Side-chain changes in a minibinder against restriction endonuclease subunit S

The target is restriction endonuclease subunit S from Bacillota, possibly a single domain of it.

Target sequence: MKLGEVCDNISVTFDKTKQQVVLVNTSDVLNGKVTNHVLVNNKGLKGQFKKTFQKDDILYSEIRPKNKRFAFIDFNANDYVASTKLMVIRANKKVLPQYLYQVLKSEEVINQLQALAESRSGTFPQITFSELAQINVCIPKLDEQKEIANFLKLFDDKIENNKKINHHLVA

Starting minibinder sequence: SEAVVRQIKRMLEQMFRELFDMLEENEDDDDDDDDGGGFSKEELKEIMKEADNMFKEFIRRRRNQ

All structures and shifts in binding described here are computational predictions, and none has been confirmed by measurement.

The first design changes the binder's methionine 11 to phenylalanine, glutamine 14 to aspartate and glutamate 43 to glutamine, and is predicted to bind far more tightly. The starting sequence has no reliable placement on the target. Now Phe11, in the binder's first helix, sits among target residues Tyr99, Gln102, Val103, Ser106, Ile148 and Leu152, a largely nonpolar site suited to its ring. Asp14 hydrogen-bonds to the target backbone at Glu107 and Glu108, while Gln43, in the second helix, grazes the target's Asn162 and Asn166. The credit cannot be divided, and all three changes enter the working design.

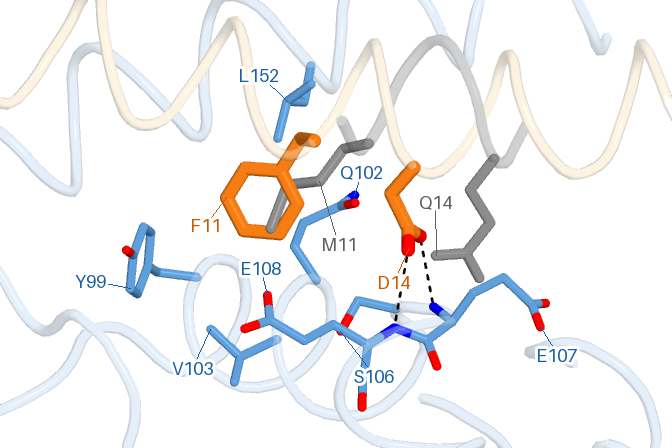
Binder changes methionine 11 to phenylalanine and glutamine 14 to aspartate near target Tyr99, Val103 and Glu107, with old side chains gray, new ones orange and target residues blue. Each close-up shows one of several predicted models, with close polar atoms joined by dashes; a bond that most other predictions lack is treated as absent in the text.

Changing glutamine 7 to asparagine, isoleucine 8 to glutamate and aspartate 14 to asparagine sends computed binding sharply down. The binder can no longer be placed with confidence. Gln7 and Ile8 normally flank the target's Ile148, with Ile8 also against Phe151, so a charge in this nonpolar setting is a plausible cause, though not an isolated one.

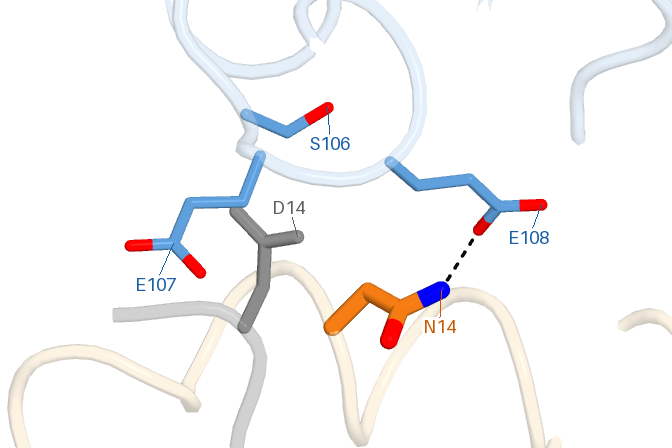
Aspartate 14 to asparagine, with target Ser106, Glu107 and Glu108.

With leucine 12 changed to histidine, the binder is predicted to bind much more weakly. Leu12 rests against the target's Phe151, and the histidine variant has no dependable bound arrangement. A polar ring is probably a poor substitute for an aliphatic chain on this aromatic surface.

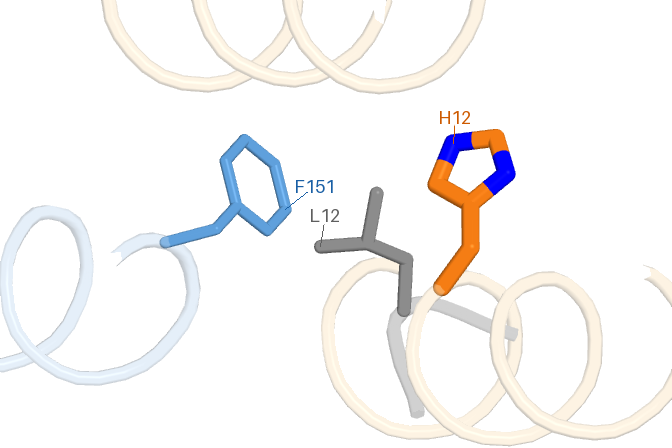
Leucine 12 to histidine, with target Phe151.

Isoleucine 47 to phenylalanine, in the second helix, lowers computed binding. The ring keeps the isoleucine's contacts with target Phe155 and Ile159 and adds Lys158, but the binder's loop residue Phe39 leaves target Lys163. The extra bulk may disturb the neighboring fit.

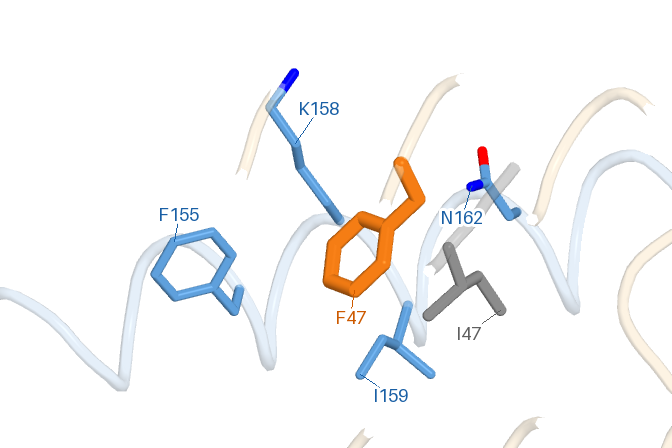
Isoleucine 47 to phenylalanine, with target Phe155, Lys158 and Ile159.

A design combining glutamine 7 to aspartate, phenylalanine 11 to tyrosine and isoleucine 47 to alanine is predicted to bind far more weakly. Its position on the target is uncertain. It brings a charge toward the target's Ile148, adds a hydroxyl near Val103 and withdraws nonpolar surface from Phe155 and Ile159, any of which could contribute.

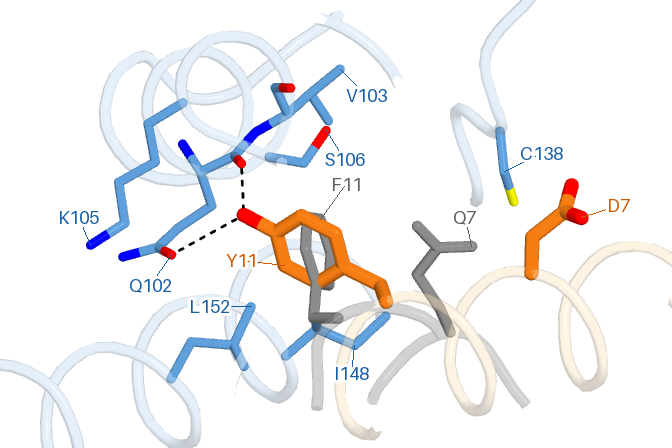
Phenylalanine 11 to tyrosine and glutamine 7 to aspartate, with target Val103, Cys138, Ile148 and Leu152.

When glutamine 7 goes to tyrosine, isoleucine 8 to threonine and methionine 54 to lysine, computed binding falls steeply. Again no trustworthy complex emerges. Met54 normally lies against target Phe151, Leu154, Phe155 and Lys158, so lysine would bring charge to a hydrophobic patch beside another positive residue. The other two changes may share the blame.

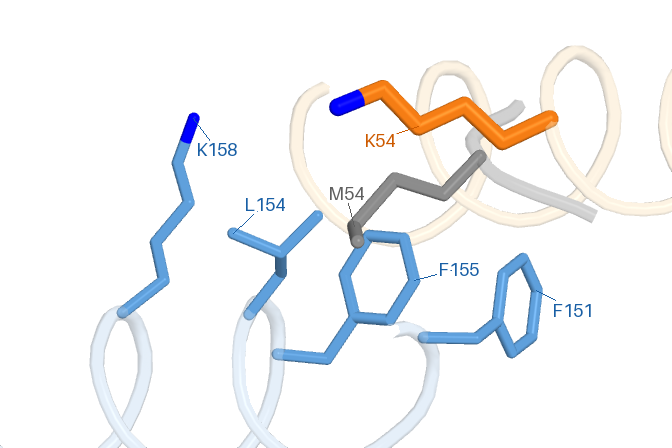
Methionine 54 to lysine, with target Phe151, Leu154, Phe155 and Lys158.

Aspartate 14 to lysine gives a binder predicted to bind more weakly. Although a positive charge might seem to suit the target's Glu107 and Glu108, the lysine only brushes Glu107. The backbone hydrogen bonds vanish, and the binder's Phe11 loses target Tyr99. These glutamates lie at the start of a helix, where free backbone amides probably call for an acceptor such as aspartate.

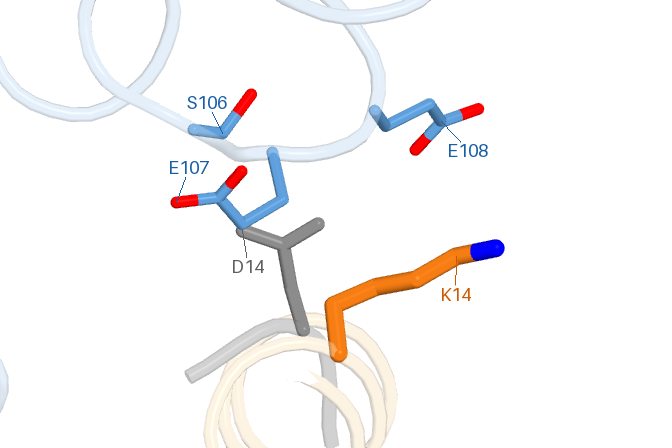
Aspartate 14 to lysine, with target Ser106, Glu107 and Glu108.

Changed on its own, phenylalanine 11 to tyrosine brings computed binding down a long way. The ring keeps target Gln102 and Leu152 but loses Tyr99, Val103, Ser106 and Ile148. The binder's Asp14 also gives up its bond to the target's Glu108 backbone and nears the like charge of Glu107, despite a new salt bridge from binder Arg17 to that glutamate. In this sequence the hydroxyl appears to unseat the ring.

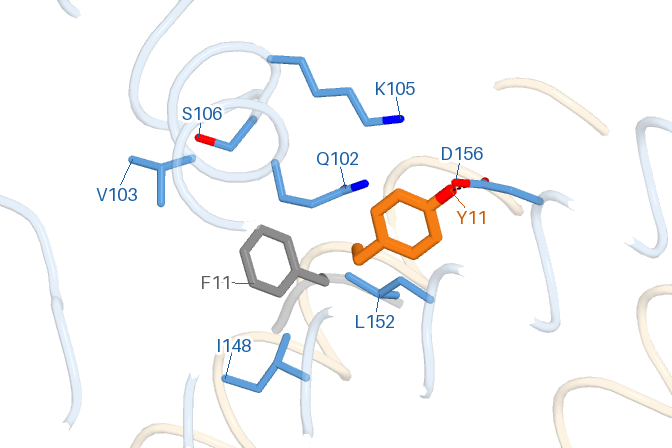
Phenylalanine 11 to tyrosine, with target Gln102, Val103, Ile148 and Leu152.

With arginine 62 changed to tyrosine, binding is predicted to be much weaker. Arg62, near the end of the second helix, forms a salt bridge with target Glu147, whereas tyrosine makes only glancing contact with Glu144 and Glu147. Far away, the binder's Asp14 again loses its bond to target Glu108, suggesting that the salt bridge helps position the whole binder.

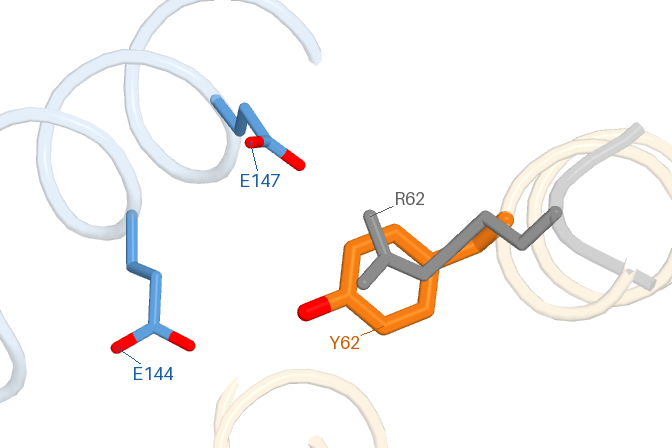
Arginine 62 to tyrosine, with target Glu144 and Glu147.

Arginine 62 to methionine takes computed binding down too, though less severely. Methionine scarcely reaches the target's Glu147, and the same disturbance appears around binder Asp14. Since a long, flexible chain does not replace arginine, the positive charge is probably what matters.

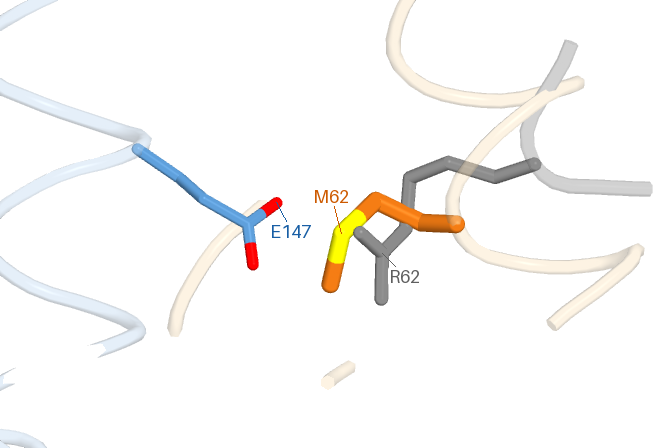
Arginine 62 to methionine, with target Glu147.

Changing phenylalanine 11 to aspartate yields a design predicted to bind far more weakly. The model cannot settle on a bound position. A short, charged side chain would leave the space among target Tyr99, Val103, Ile148 and Leu152 unfilled, and would be costly to remove from water.

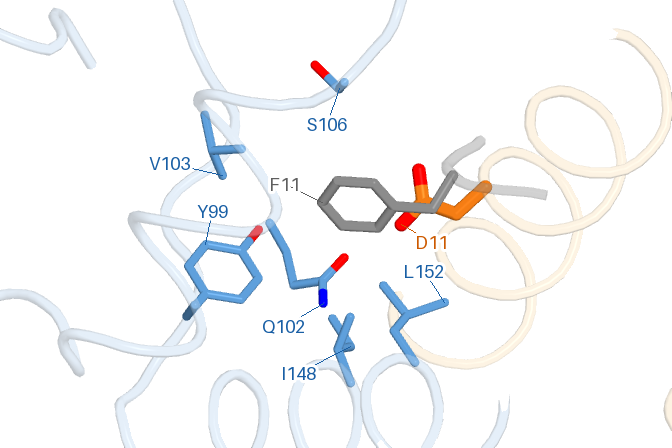
Phenylalanine 11 to aspartate, with target Tyr99, Val103, Ile148 and Leu152.

For glutamate 18 to glycine, in the first helix, computed binding goes up greatly. Glu18 forms a salt bridge with target Lys68 but also presses against the like charge of Glu107. Glycine removes both interactions, and relief of the repulsion probably outweighs the lost bridge. Elsewhere, binder Ser1 gains a hydrogen bond to target Glu144, and binder Phe39 leaves Lys163. This becomes the working design.

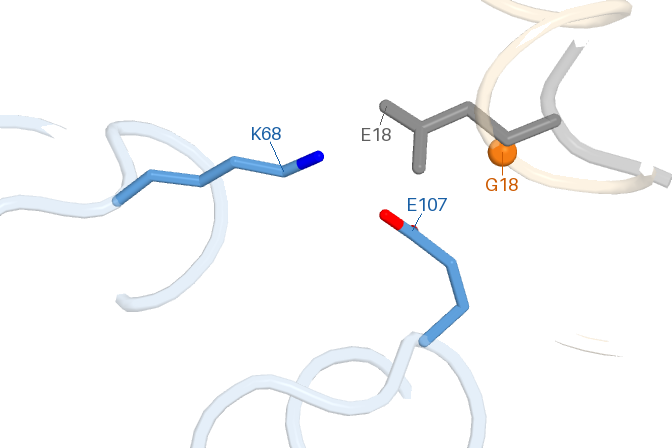
Glutamate 18 to glycine, with target Lys68 and Glu107.

Together, valine 4 to methionine, glutamine 7 to leucine and methionine 54 to phenylalanine make the predicted binding much weaker. Met4 adds a contact with target Ile148 and Leu7 one with Pro140, while Phe54 loses Lys158 and the binder's Ile47 comes away from Phe155. A rigid ring at position 54 may fit less well than methionine, but the contacts do not clearly explain so large a loss.

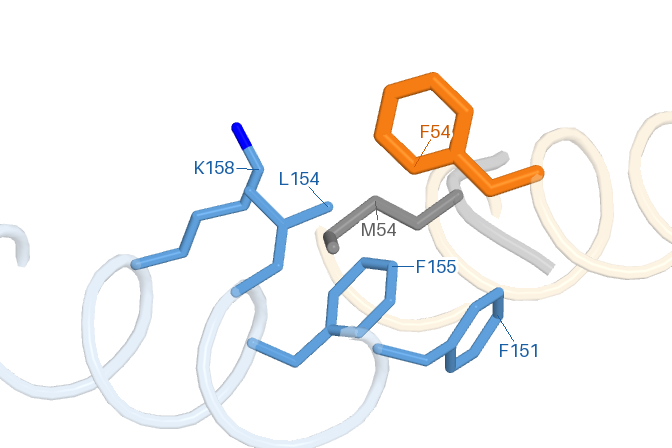
Methionine 54 to phenylalanine, with target Phe151, Leu154, Phe155 and Lys158.

Valine 4 to proline, methionine 15 to arginine and leucine 19 to isoleucine leave computed binding about the same. Pro4 keeps the contacts with target Glu144 and Glu147, and position 19 stays clear of the target. Arg15 still lies on target Phe155 and adds a hydrogen bond to Gln102 and a salt bridge with Asp156, gains perhaps offset by the nearby charge of Lys105. The changes are not kept.

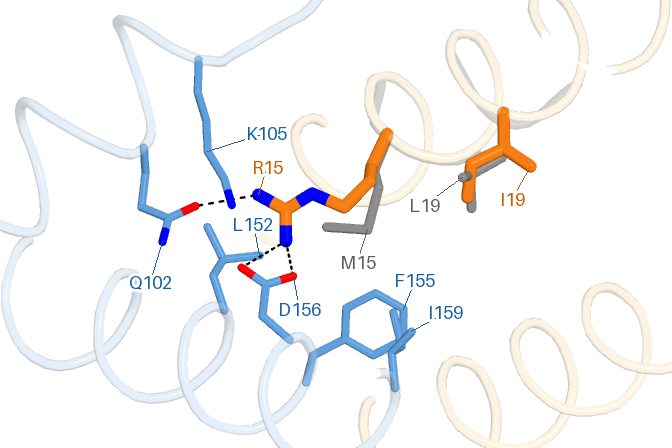
Methionine 15 to arginine and leucine 19 to isoleucine, with target Gln102, Lys105, Phe155 and Asp156.

The design with aspartate 14 changed to threonine is predicted to bind more weakly. Threonine only skims target Glu107 and Glu108 and makes neither backbone hydrogen bond. As with lysine, the result suggests that this site needs the reach and accepting oxygens of the carboxylate.

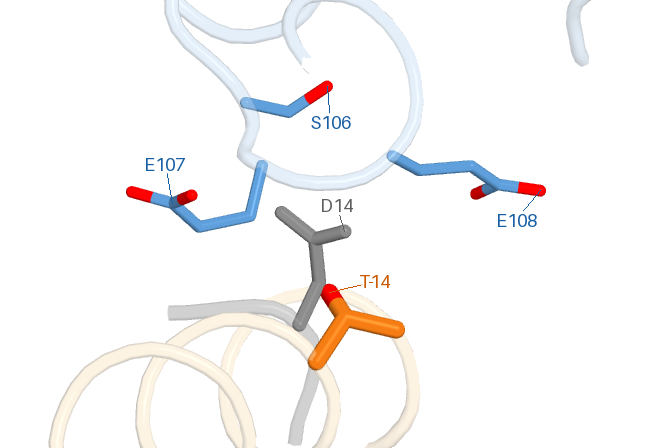
Aspartate 14 to threonine, with target Ser106, Glu107 and Glu108.

Computed binding hardly moves with glutamine 7 to leucine, arginine 10 to methionine and glutamate 50 to aspartate. Leu7 adds target Pro140 to its contacts with Cys138 and Ile148, while salt bridges from position 10 to target Glu108 and from position 50 to Lys158 disappear. Either these bridges contribute little or the leucine compensates. The working design stays as it is.

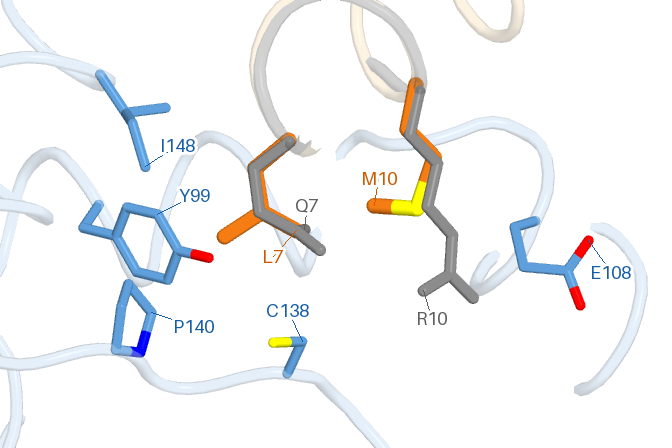
Glutamine 7 to leucine and arginine 10 to methionine, with target Glu108, Cys138, Pro140 and Ile148.

With serine 1 changed to asparagine, phenylalanine 11 to tyrosine and arginine 62 to lysine, the binder is predicted to bind about as tightly as the working design. Asn1 drops the hydrogen bond to target Glu144, and Lys62 preserves the salt bridge with Glu147. This time Tyr11 stays seated against target Val103, Ile148 and Leu152 and hydrogen-bonds to Tyr99. Its earlier penalty thus seems to depend on context, perhaps on Gly18 or the accompanying changes. None of the three is carried forward.

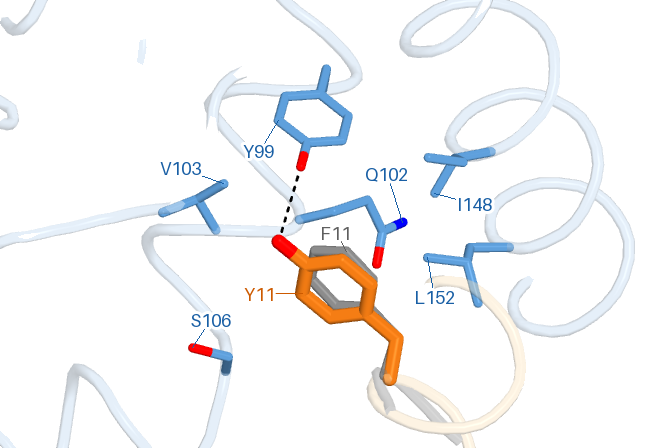
Phenylalanine 11 to tyrosine, with target Tyr99, Val103, Ile148 and Leu152.

Isoleucine 8 to valine, phenylalanine 16 to tyrosine and alanine 51 to glutamate cause a large drop in computed binding. Val8 retains target Ile148 and Phe151, but Tyr16 loses the contact with Phe155, and Glu51 puts a charge against that same ring. More polar surroundings for Phe155 are a likely cause, although no single change can be blamed.

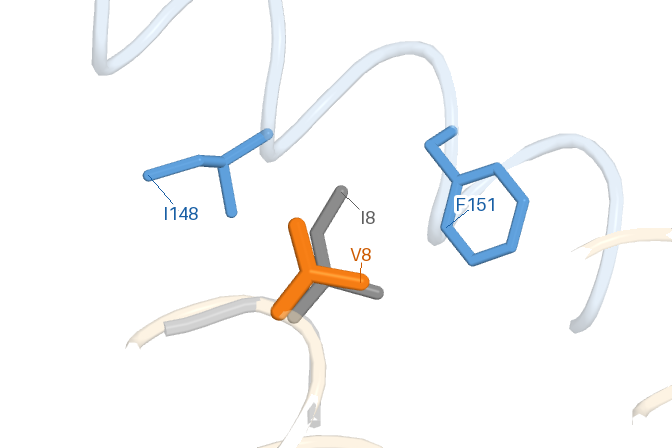
Isoleucine 8 to valine, with target Ile148 and Phe151.

A design changing methionine 22 to glutamate, glycine 36 to proline and alanine 51 to glycine is predicted to bind more tightly. Glu22 forms a salt bridge with target Lys163 where methionine had no lasting contact, and Pro36, in the loop, stays off the target. Gly51 has only faint contact with target Phe151 and Phe155 and may let the surfaces approach, since binder Leu19 now meets Ile159 and Ile47 meets Asn162. Contacts from binder Ser1 to Glu144 and from Glu50 to Lys158 are lost. The gain belongs to the three changes jointly, and all are kept.

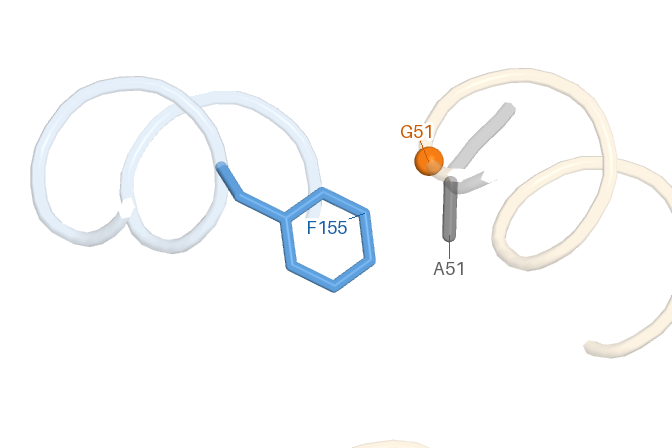
Alanine 51 to glycine, with target Phe155.

This is the best design overall, predicted to bind far more tightly than the start and with a confidently modelled interface. It carries the new residues Phe11, Asp14, Gly18, Glu22, Pro36, Gln43 and Gly51.

Final minibinder sequence: SEAVVRQIKRFLEDMFRGLFDELEENEDDDDDDDDPGGFSKEQLKEIMKEGDNMFKEFIRRRRNQ

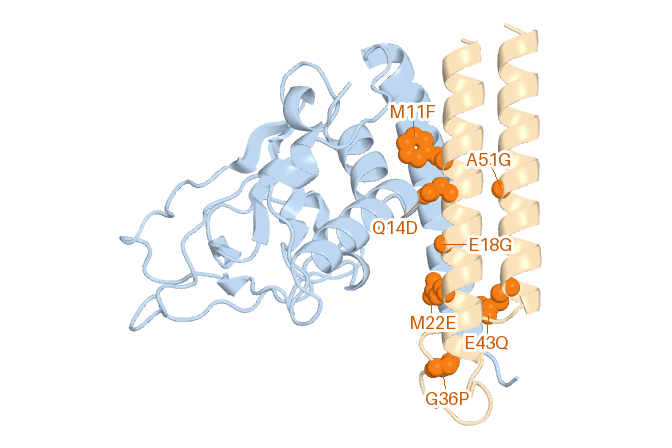
The whole final complex, with the target pale blue, the binder pale orange and side chains that differ from the start as orange spheres.

Against this target, the predictions favor a hydrophobic core with a few well-placed charges around it. Binder position 11 needs an aromatic ring among target Tyr99, Val103, Ile148 and Leu152, with phenylalanine more dependable than tyrosine. The target helix bearing Ile148, Phe151, Phe155 and Ile159 is best covered by nonpolar residues, here Ile8, Leu12, Phe16, Ile47 and Met54, with a small residue at position 51. At the edges, the predictions favor aspartate at position 14 for the backbone of target Glu107 and Glu108, and a positive side chain at position 62 for Glu147. Glu22 opposite target Lys163 and Gln43 beside Asn162 and Asn166 also appear suitable, though neither is tested alone.

The predictions argue against glutamate at position 18 near target Glu107, aspartate at 11, histidine at 12 and phenylalanine at 47. Less certainly, they also disfavor charges at positions 8, 51 and 54. Added contacts alone do not ensure tighter predicted binding, and giving up a salt bridge can be worthwhile when a like-charge clash goes with it.